# Side-chain replacements in a nanobody against an archaeal MoaD/ThiS protein

The target is an archaeal member of the MoaD/ThiS family of small, ubiquitin-like proteins. The site combines a largely hydrophobic strand surface, neighbouring loops with acidic residues, and the C-terminal tail.

Target sequence: MIRVTILNPERKVFEIENVKTIFDIMRVLGLNPDAYIAFIDGKPVPEDKKIEDNINVDLMQVFSGG

Starting nanobody: QVQLAESGGGLVQAGGSLRLSCAASGRTDGLFAMGWFRQAPGKERDFVAGIKIESGRTYYADSVKGRFTITRDNYKNTLYLQMDSLKPEDTAVYYCKGYDWDESRGEVDEVWGQGTLVTVSS

Predicted starting complex, target first:
């Protein structure tokens, strides 16, 4: 199980399963990966980063279409 | 601390082209994303284009897709915005923005340049 926190514009927390990469998390949550940065242990990570179970991932929206 | 300095603004006729530059200086090793925003008189600052530094992935506002191209020179730590097929509606002050990861504090610093004016005449 992965805990995912969307930091902005409103803080939201999700628990998701059966994902392998940051791209998978974006797909499950319906987010455009080009507009977000993911953090693990407070450090930015690339979208193709393979993830392990029982971690926390923070997502920050850096670009908005409007 | 990261400092950003824009240049390349000016007056251009509709249909013309300009290239904006944004030089990043100071402690730049934490920059993970950069972008261009613009503000027309009396309006809010709107997103134009962005780039993620590690992956090179880009993202554009719908109003500029196909006309503007964002690029970055990693050696010079300089962000560019190539603006083609300019319209009077593109008239604005253009701002460079940086997202800098401060590892010692565990925080993201959002940094803005001072802006460069682009005027597109009809």
């Amino acid at each position: 199980m992965i805990r995912v926190t969307i930091l902005n514009p409103e803080r939201k927390v999700f628990e998701i399963e059966n994902v392998k990469t940051i791209f998978d998390i974006m797909r499950v949550l319906g987010l455009n990966p080009d507009a977000y940065i993911a953090f693990i242990d407070g450090k930015p990570v690339p979208e193709d980063k393979k993830i392990e179970d029982n971690i926390n991932v923070d997502l920050m929206q850096v670009f908005s279409g409007g | 601390q990261v400092q950003l300095a824009e240049s390349g603004g000016g007056l251009v006729q509709a249909g013309g082209s300009l290239r904006l530059s944004c030089a990043a200086s100071g402690r730049t090793d934490g920059l993970f994303a950069m972008g261009w925003f613009r503000q027309a008189p009396g309006k809010e600052r709107d997103f134009v284009a962005g780039i993620k530094i590690e992956s090179g992935r880009t993202y554009y506002a719908d109003s500029v897709k196909g006309r503007f191209t964002i690029t970055r020179d990693n050696y010079k730590n300089t962000l560019y915005l190539q603006m083609d097929s300019l319209k009077p509606e593109d008239t604005a002050v253009y701002y460079c923005k940086g997202y800098d990861w401060d590892e010692s504090r565990g925080e993201v610093d959002e940094v803005w340049g001072q802006g460069t004016l682009v005027t597109v005449s009809s």

All structures here are predicted, and each effect comes from a computed assessment of the interface, not a measurement. Each mutant is built from and compared with the reference, the best design so far, initially the starting nanobody.

## G50D and Y59G

Both replacements fall in the binder's CDR2, where Gly50 grazes target Phe63 and Tyr59 rests against target Asp34, Ala35 and Phe63. The pair is predicted to render the binder far less potent at binding the target. No reliable complex emerges, and the effects of adding a charge and removing a ring cannot be separated here.

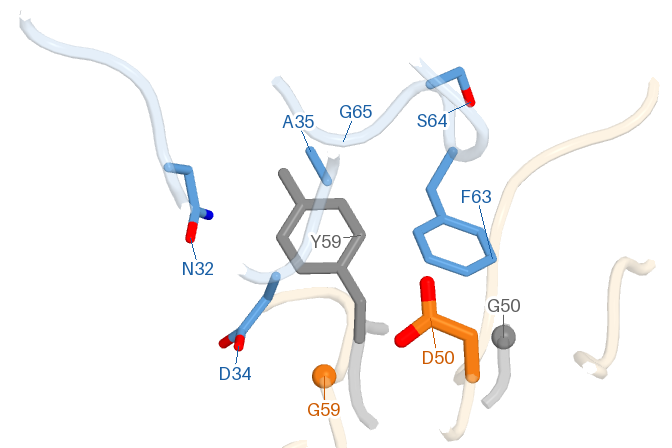
G50D and Y59G near target Asp34, Ala35 and Phe63, with old side chains gray, new ones orange and target residues blue. Here and below, any dashes link polar atoms that lie close in one sampled model; the text follows the consensus of the predictions, so the two can differ.

## K52R and Y59F

Lys52, in the binder's CDR2, hydrogen-bonds to the backbone of target Pro33 and Tyr36, touches Asp34 and Ile37, and forms a salt bridge with Glu47. Binder Tyr59 loses only its hydroxyl. The predicted annotation for the pair is affinity-reducing. Although both replacements are conservative, the binder's placement becomes uncertain, and neither can be blamed alone.

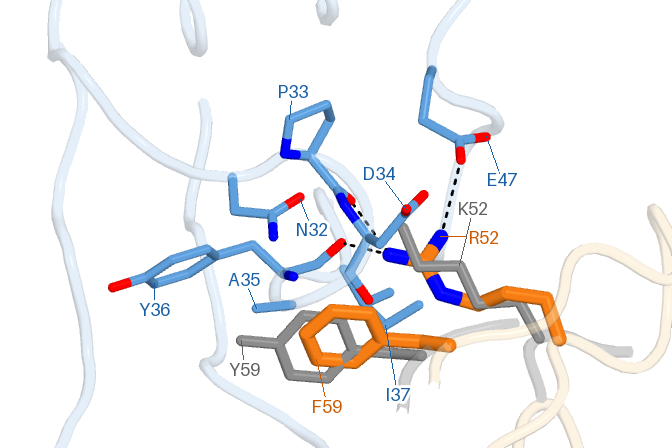
K52R and Y59F beside target Asn32 through Ile37 and Glu47.

## G50D

This mutant changes only binder Gly50, at the edge of target Phe63. In this model, G50D appears to leave the binder much worse at binding, with no dependable pose. Aspartate is thus damaging even with binder Tyr59 intact, perhaps because it crowds the target's aromatic ring.

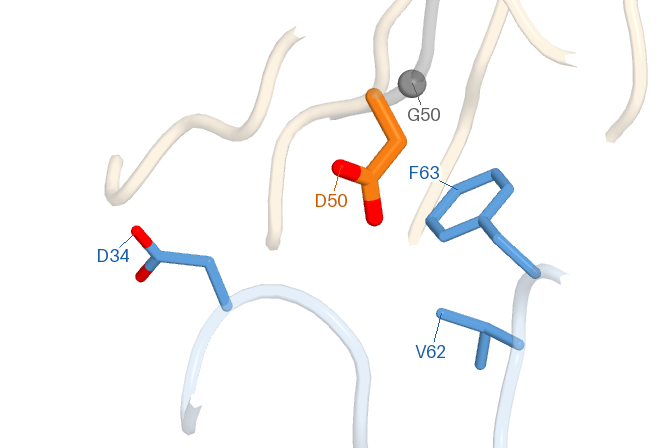
G50D with target Asp34, Val62 and Phe63.

## F32Y and V108L

Binder Phe32, in CDR1, lies against target Ile37 and Phe39, while Val108, in CDR3, meets target Phe39 and Met60. Together the replacements render the binder more potent in predicted binding, and this mutant becomes the reference.

Tyr32 now sits on target Pro44, and Leu108 keeps valine's partners. Binder Ala33 gains contact with target Phe63, while Lys52 stops packing against target Asp34 and Ile37, and binder Trp101 leaves target Gly42. The slightly larger side chains may cover the strand surface better, though their separate contributions are unknown.

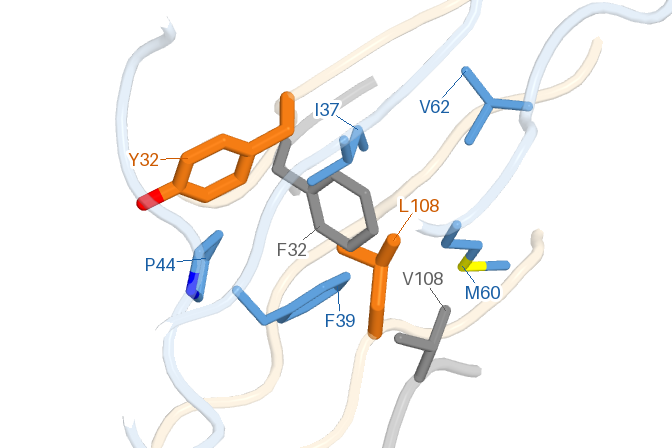
F32Y and V108L with target Ile37, Phe39, Pro44, Met60 and Val62.

## Y99D

In the binder's CDR3, Tyr99 contacts target Met60 and Val62 and hydrogen-bonds to the Val62 backbone. The computed annotation for Y99D is strongly affinity-enhancing, and it is carried forward.

The binder shifts on the target. Asp99 still touches Val62 but bonds to the backbone of target Phe63. Binder Tyr32 gains target Phe39 and Met60, and Ala33 gains target Val62, while binder Arg57 and Tyr59 give up some contacts with the loop around target Asp34. A plausible reading is that removing the ring lets CDR1 settle onto the strands, while the carboxylate suits a backbone NH in the tail.

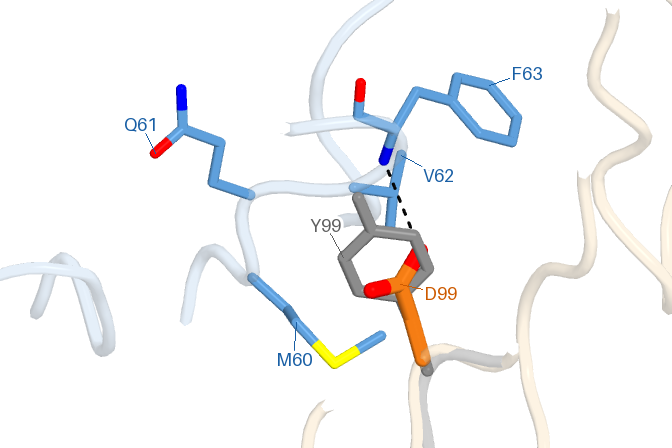
Y99D beside target Met60 through Phe63, with the old binder laid onto the new pose.

## D109N

Binder Asp109, in CDR3, has no persistent contact with the target. In this model, D109N appears to leave binding about the same, and it is not kept. Asparagine finds no partner either, suggesting that this charge matters little to the interface.

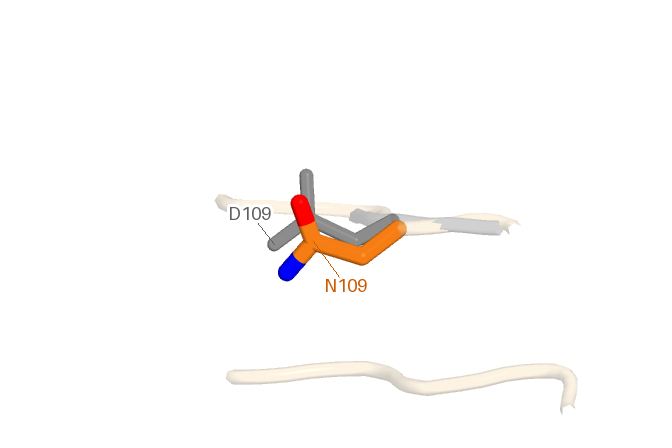
D109N, with no target residue near enough to draw.

## G50A

This replacement adds just a methyl group to binder Gly50, next to target Phe63. G50A is predicted to render the binder far less potent at binding, and no trustworthy complex forms. Since small, neutral alanine fares like aspartate, the likely problem is lack of room or a need for glycine's backbone flexibility.

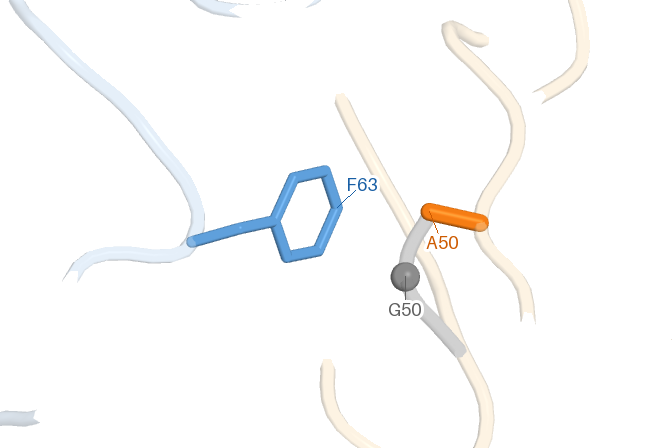
G50A beside target Phe63.

## K52W

In the reference, binder Lys52 bonds to the backbone of target Pro33, Asp34 and Tyr36, lies against Ile37 and Phe63, and pairs with Glu47. The prediction marks K52W as strongly affinity-reducing. The pose is unresolved, but a bulky, neutral indole presumably cannot replace an ammonium group that serves both backbone carbonyls and a carboxylate.

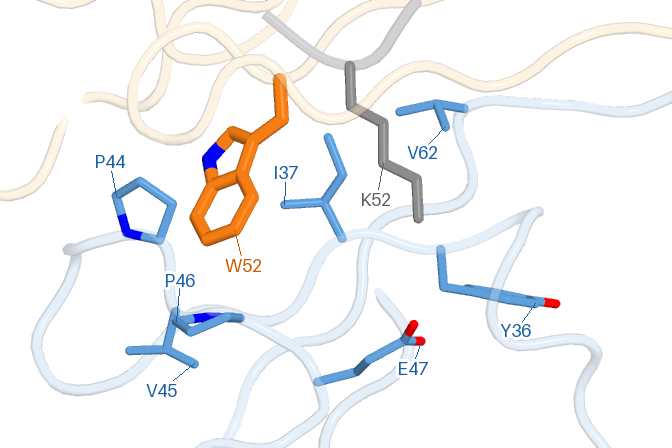
K52W among target Tyr36, Ile37, Pro44 and Glu47.

## M34E

Binder Met34, in CDR1, only brushes target Phe63. As modelled, M34E leaves the binder about as good at binding as before, so the reference stands. Glutamate makes the same marginal contact, which suggests that this side chain contributes little to recognition.

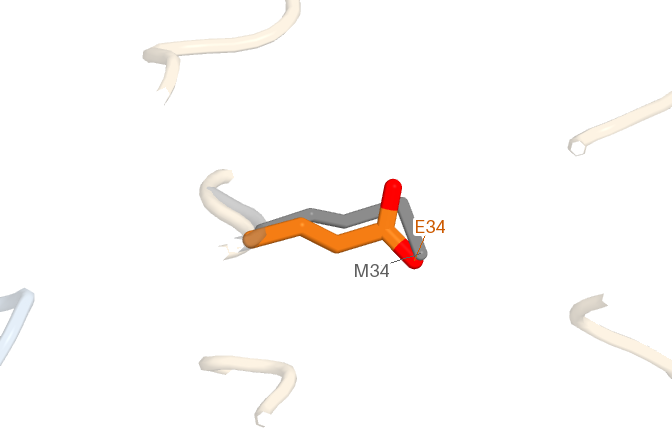
M34E, shown without target residues because none is close enough to draw.

## K52R and D99W

These replacements alter two links to the target backbone: binder Lys52 at the Pro33 loop, and binder Asp99, which bonds to Phe63 and touches Val62. The pair is predicted to render the binder less potent at binding.

In a shifted pose, Arg52 retains lysine's hydrogen bonds and salt bridge but loses target Ile37. Trp99 leans on target Val62 and Phe63 without the backbone bond. A few contacts appear elsewhere, but binder Tyr32 loses target Phe39 and Met60, and Ala33 loses target Val62. Undoing these CDR1 gains may explain the decline, though neither replacement is isolated here.

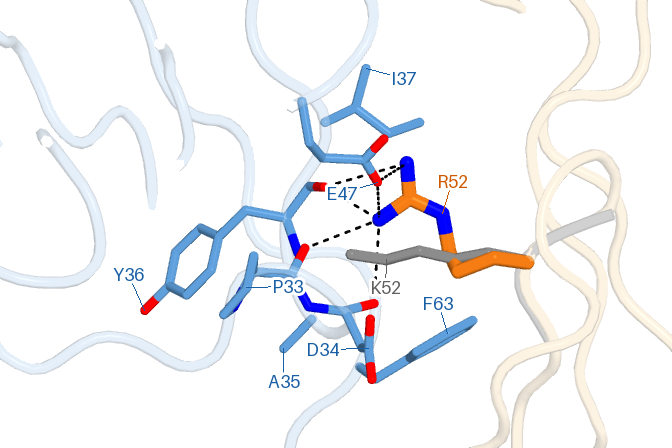
K52R near target Pro33, Asp34, Tyr36 and Glu47, with the old binder laid onto the new pose.

## A33L and L108N

Binder Ala33 sits against target Val62 and Phe63, and Leu108 by now contacts target Leu7, Asn8 and Met60. The computed annotation for the pair is strongly affinity-reducing, with no credible pose. Leucine may overfill the space by the tail, asparagine may be too polar for its patch, or both.

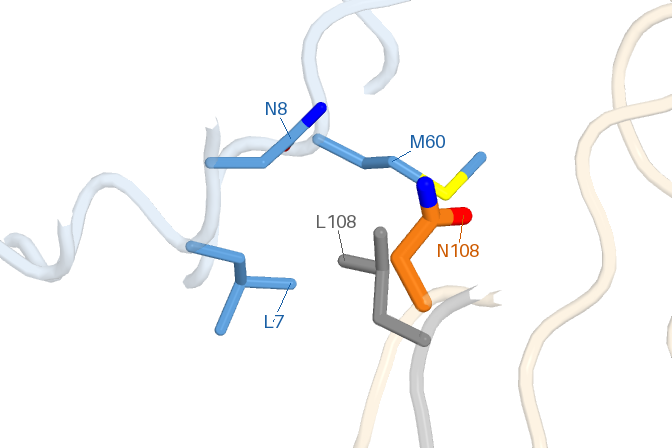
L108N near target Leu7, Asn8 and Met60, with the mutant laid onto the reference pose.

## D100Y

Binder Asp100, in CDR3, makes no lasting contact with the target. In this model, D100Y appears to leave the binder better at binding, and it joins the reference.

Tyr100 only skims target Met60, while binder Glu103 gains a hydrogen bond to the backbone of target Gly42. The tyrosine's own contact hardly explains the gain, which may come indirectly from the shape or charge of CDR3.

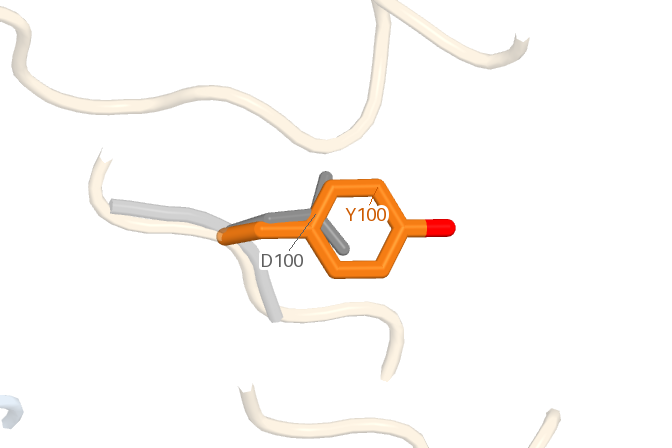
D100Y, with no target residue within drawing distance.

## D99W

Binder Asp99, which touches target Val62 and bonds to the Phe63 backbone, is now replaced alone. D99W is predicted to render the binder far less potent at binding, and its placement becomes unreliable. Tryptophan is therefore harmful in this background without K52R, probably through added bulk and loss of the carboxylate.

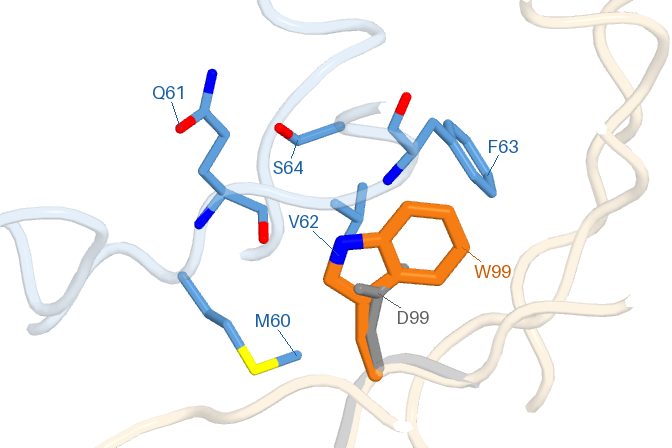
D99W beside target Met60 through Ser64, with the mutant laid onto the reference pose.

## G50Y

An aromatic ring replaces binder Gly50, which lightly touches target Phe63. The predicted annotation is strongly affinity-reducing. No convincing complex supports stacking between the rings. Charged, small and aromatic replacements all fare alike, suggesting that this position tolerates no side chain.

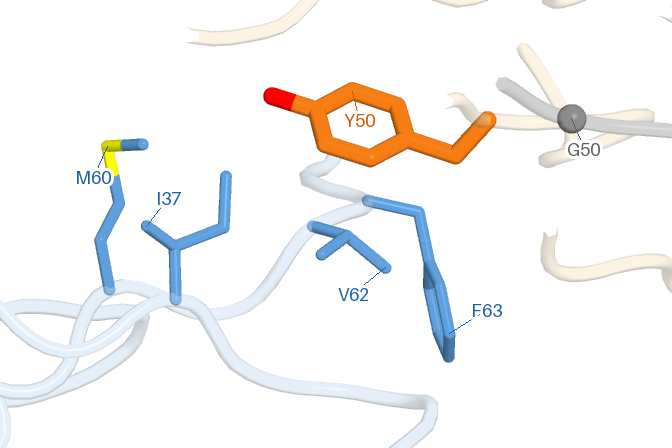
G50Y with target Ile37, Met60, Val62 and Phe63.

## Y32F

This reversion removes the hydroxyl from binder Tyr32, which nestles against target Phe39, Pro44 and Met60. In this model, Y32F appears to leave the binder much worse at binding, without a settled pose. The starting design accommodates phenylalanine, so the hydroxyl may matter particularly in the shifted arrangement. Tyr32 shows no hydrogen bond to the target, and its contacts do not explain so large an effect.

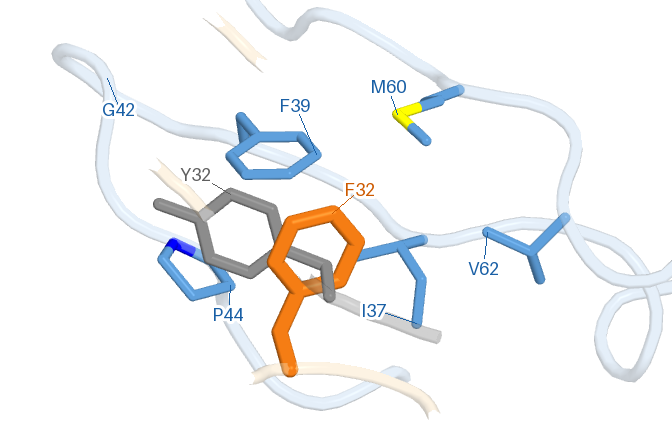
Y32F among target Ile37, Phe39, Pro44 and Met60.

## Y32L and W101K

Both binder rings touch target Phe39 and Met60. Tyr32 also reaches target Pro44, and Trp101, in CDR3, reaches target Leu7 and Asp58. The pair is predicted to render the binder far less potent at binding.

Leu32 keeps only target Phe39, and Lys101 merely grazes target Gly42. Binder Asp99 gains contact with target Met60 but loses its bond to Phe63, and Lys52 loses its bond to target Asp34. Stripping aromatic cover from the strands seems to loosen the wider interface, though each replacement's share is unknown.

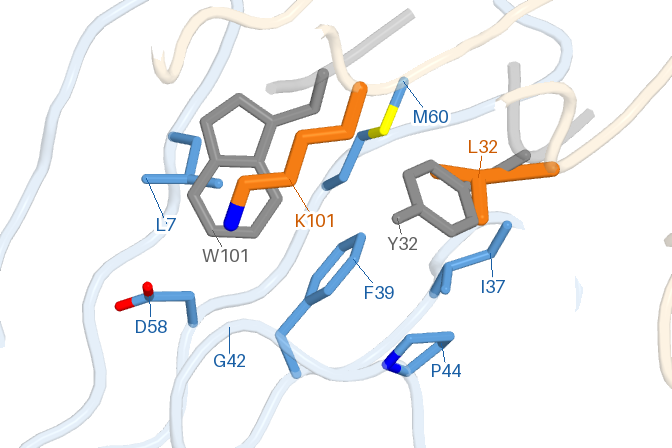
Y32L and W101K with target Leu7, Phe39, Gly42, Pro44, Asp58 and Met60.

## D99S

A small, neutral, polar residue replaces binder Asp99 beside target Val62 and the Phe63 backbone. The computed annotation for D99S is strongly affinity-reducing, and no well-defined complex results. Small size alone seems insufficient: aspartate's advantage over tyrosine, tryptophan and serine probably depends on the reach or charge of its carboxylate.

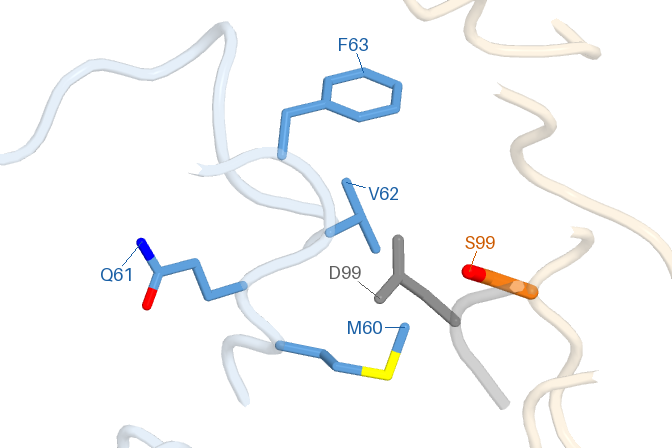
D99S beside target Met60, Gln61, Val62 and Phe63.

## F32Y, Y99D, D100Y and V108L together

The best design overall carries these four replacements. Its interface is confidently modelled, and its predicted binding is far better than that of the starting nanobody.

Final sequence: QVQLAESGGGLVQAGGSLRLSCAASGRTDGLYAMGWFRQAPGKERDFVAGIKIESGRTYYADSVKGRFTITRDNYKNTLYLQMDSLKPEDTAVYYCKGDYWDESRGELDEVWGQGTLVTVSS

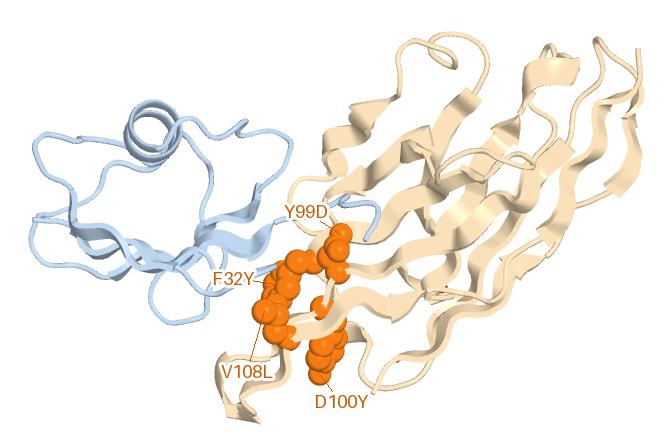
The final complex, with the target pale blue, the binder pale orange and side chains that differ from the start as orange spheres.

## What this target wants from a binder

On the target's hydrophobic patch of Leu7, Phe39, Pro44 and Met60, the predictions favor broad cover from binder Tyr32, Trp101 and Leu108, with tyrosine specifically at position 32. Nearby, binder position 100 does better with tyrosine than aspartate, probably indirectly.

Along the target's tail, they favor small binder residues, Gly50 and probably Ala33, beside Phe63, which is also flanked by binder Phe37, Phe47 and Tyr59. Binder Asp99 and Lys97 supply hydrogen bonds to the tail's backbone. At the target's Pro33 to Tyr36 segment and Glu47, they favor a positive hydrogen-bond donor, binder Lys52, with Arg57 adding a salt bridge.

The predictions argue against adding a side chain at binder position 50, putting an aromatic ring at 52, or removing the carboxylate at 99 or the hydroxyl at 32. The charge changes tried at binder positions 34 and 109 make little predicted difference.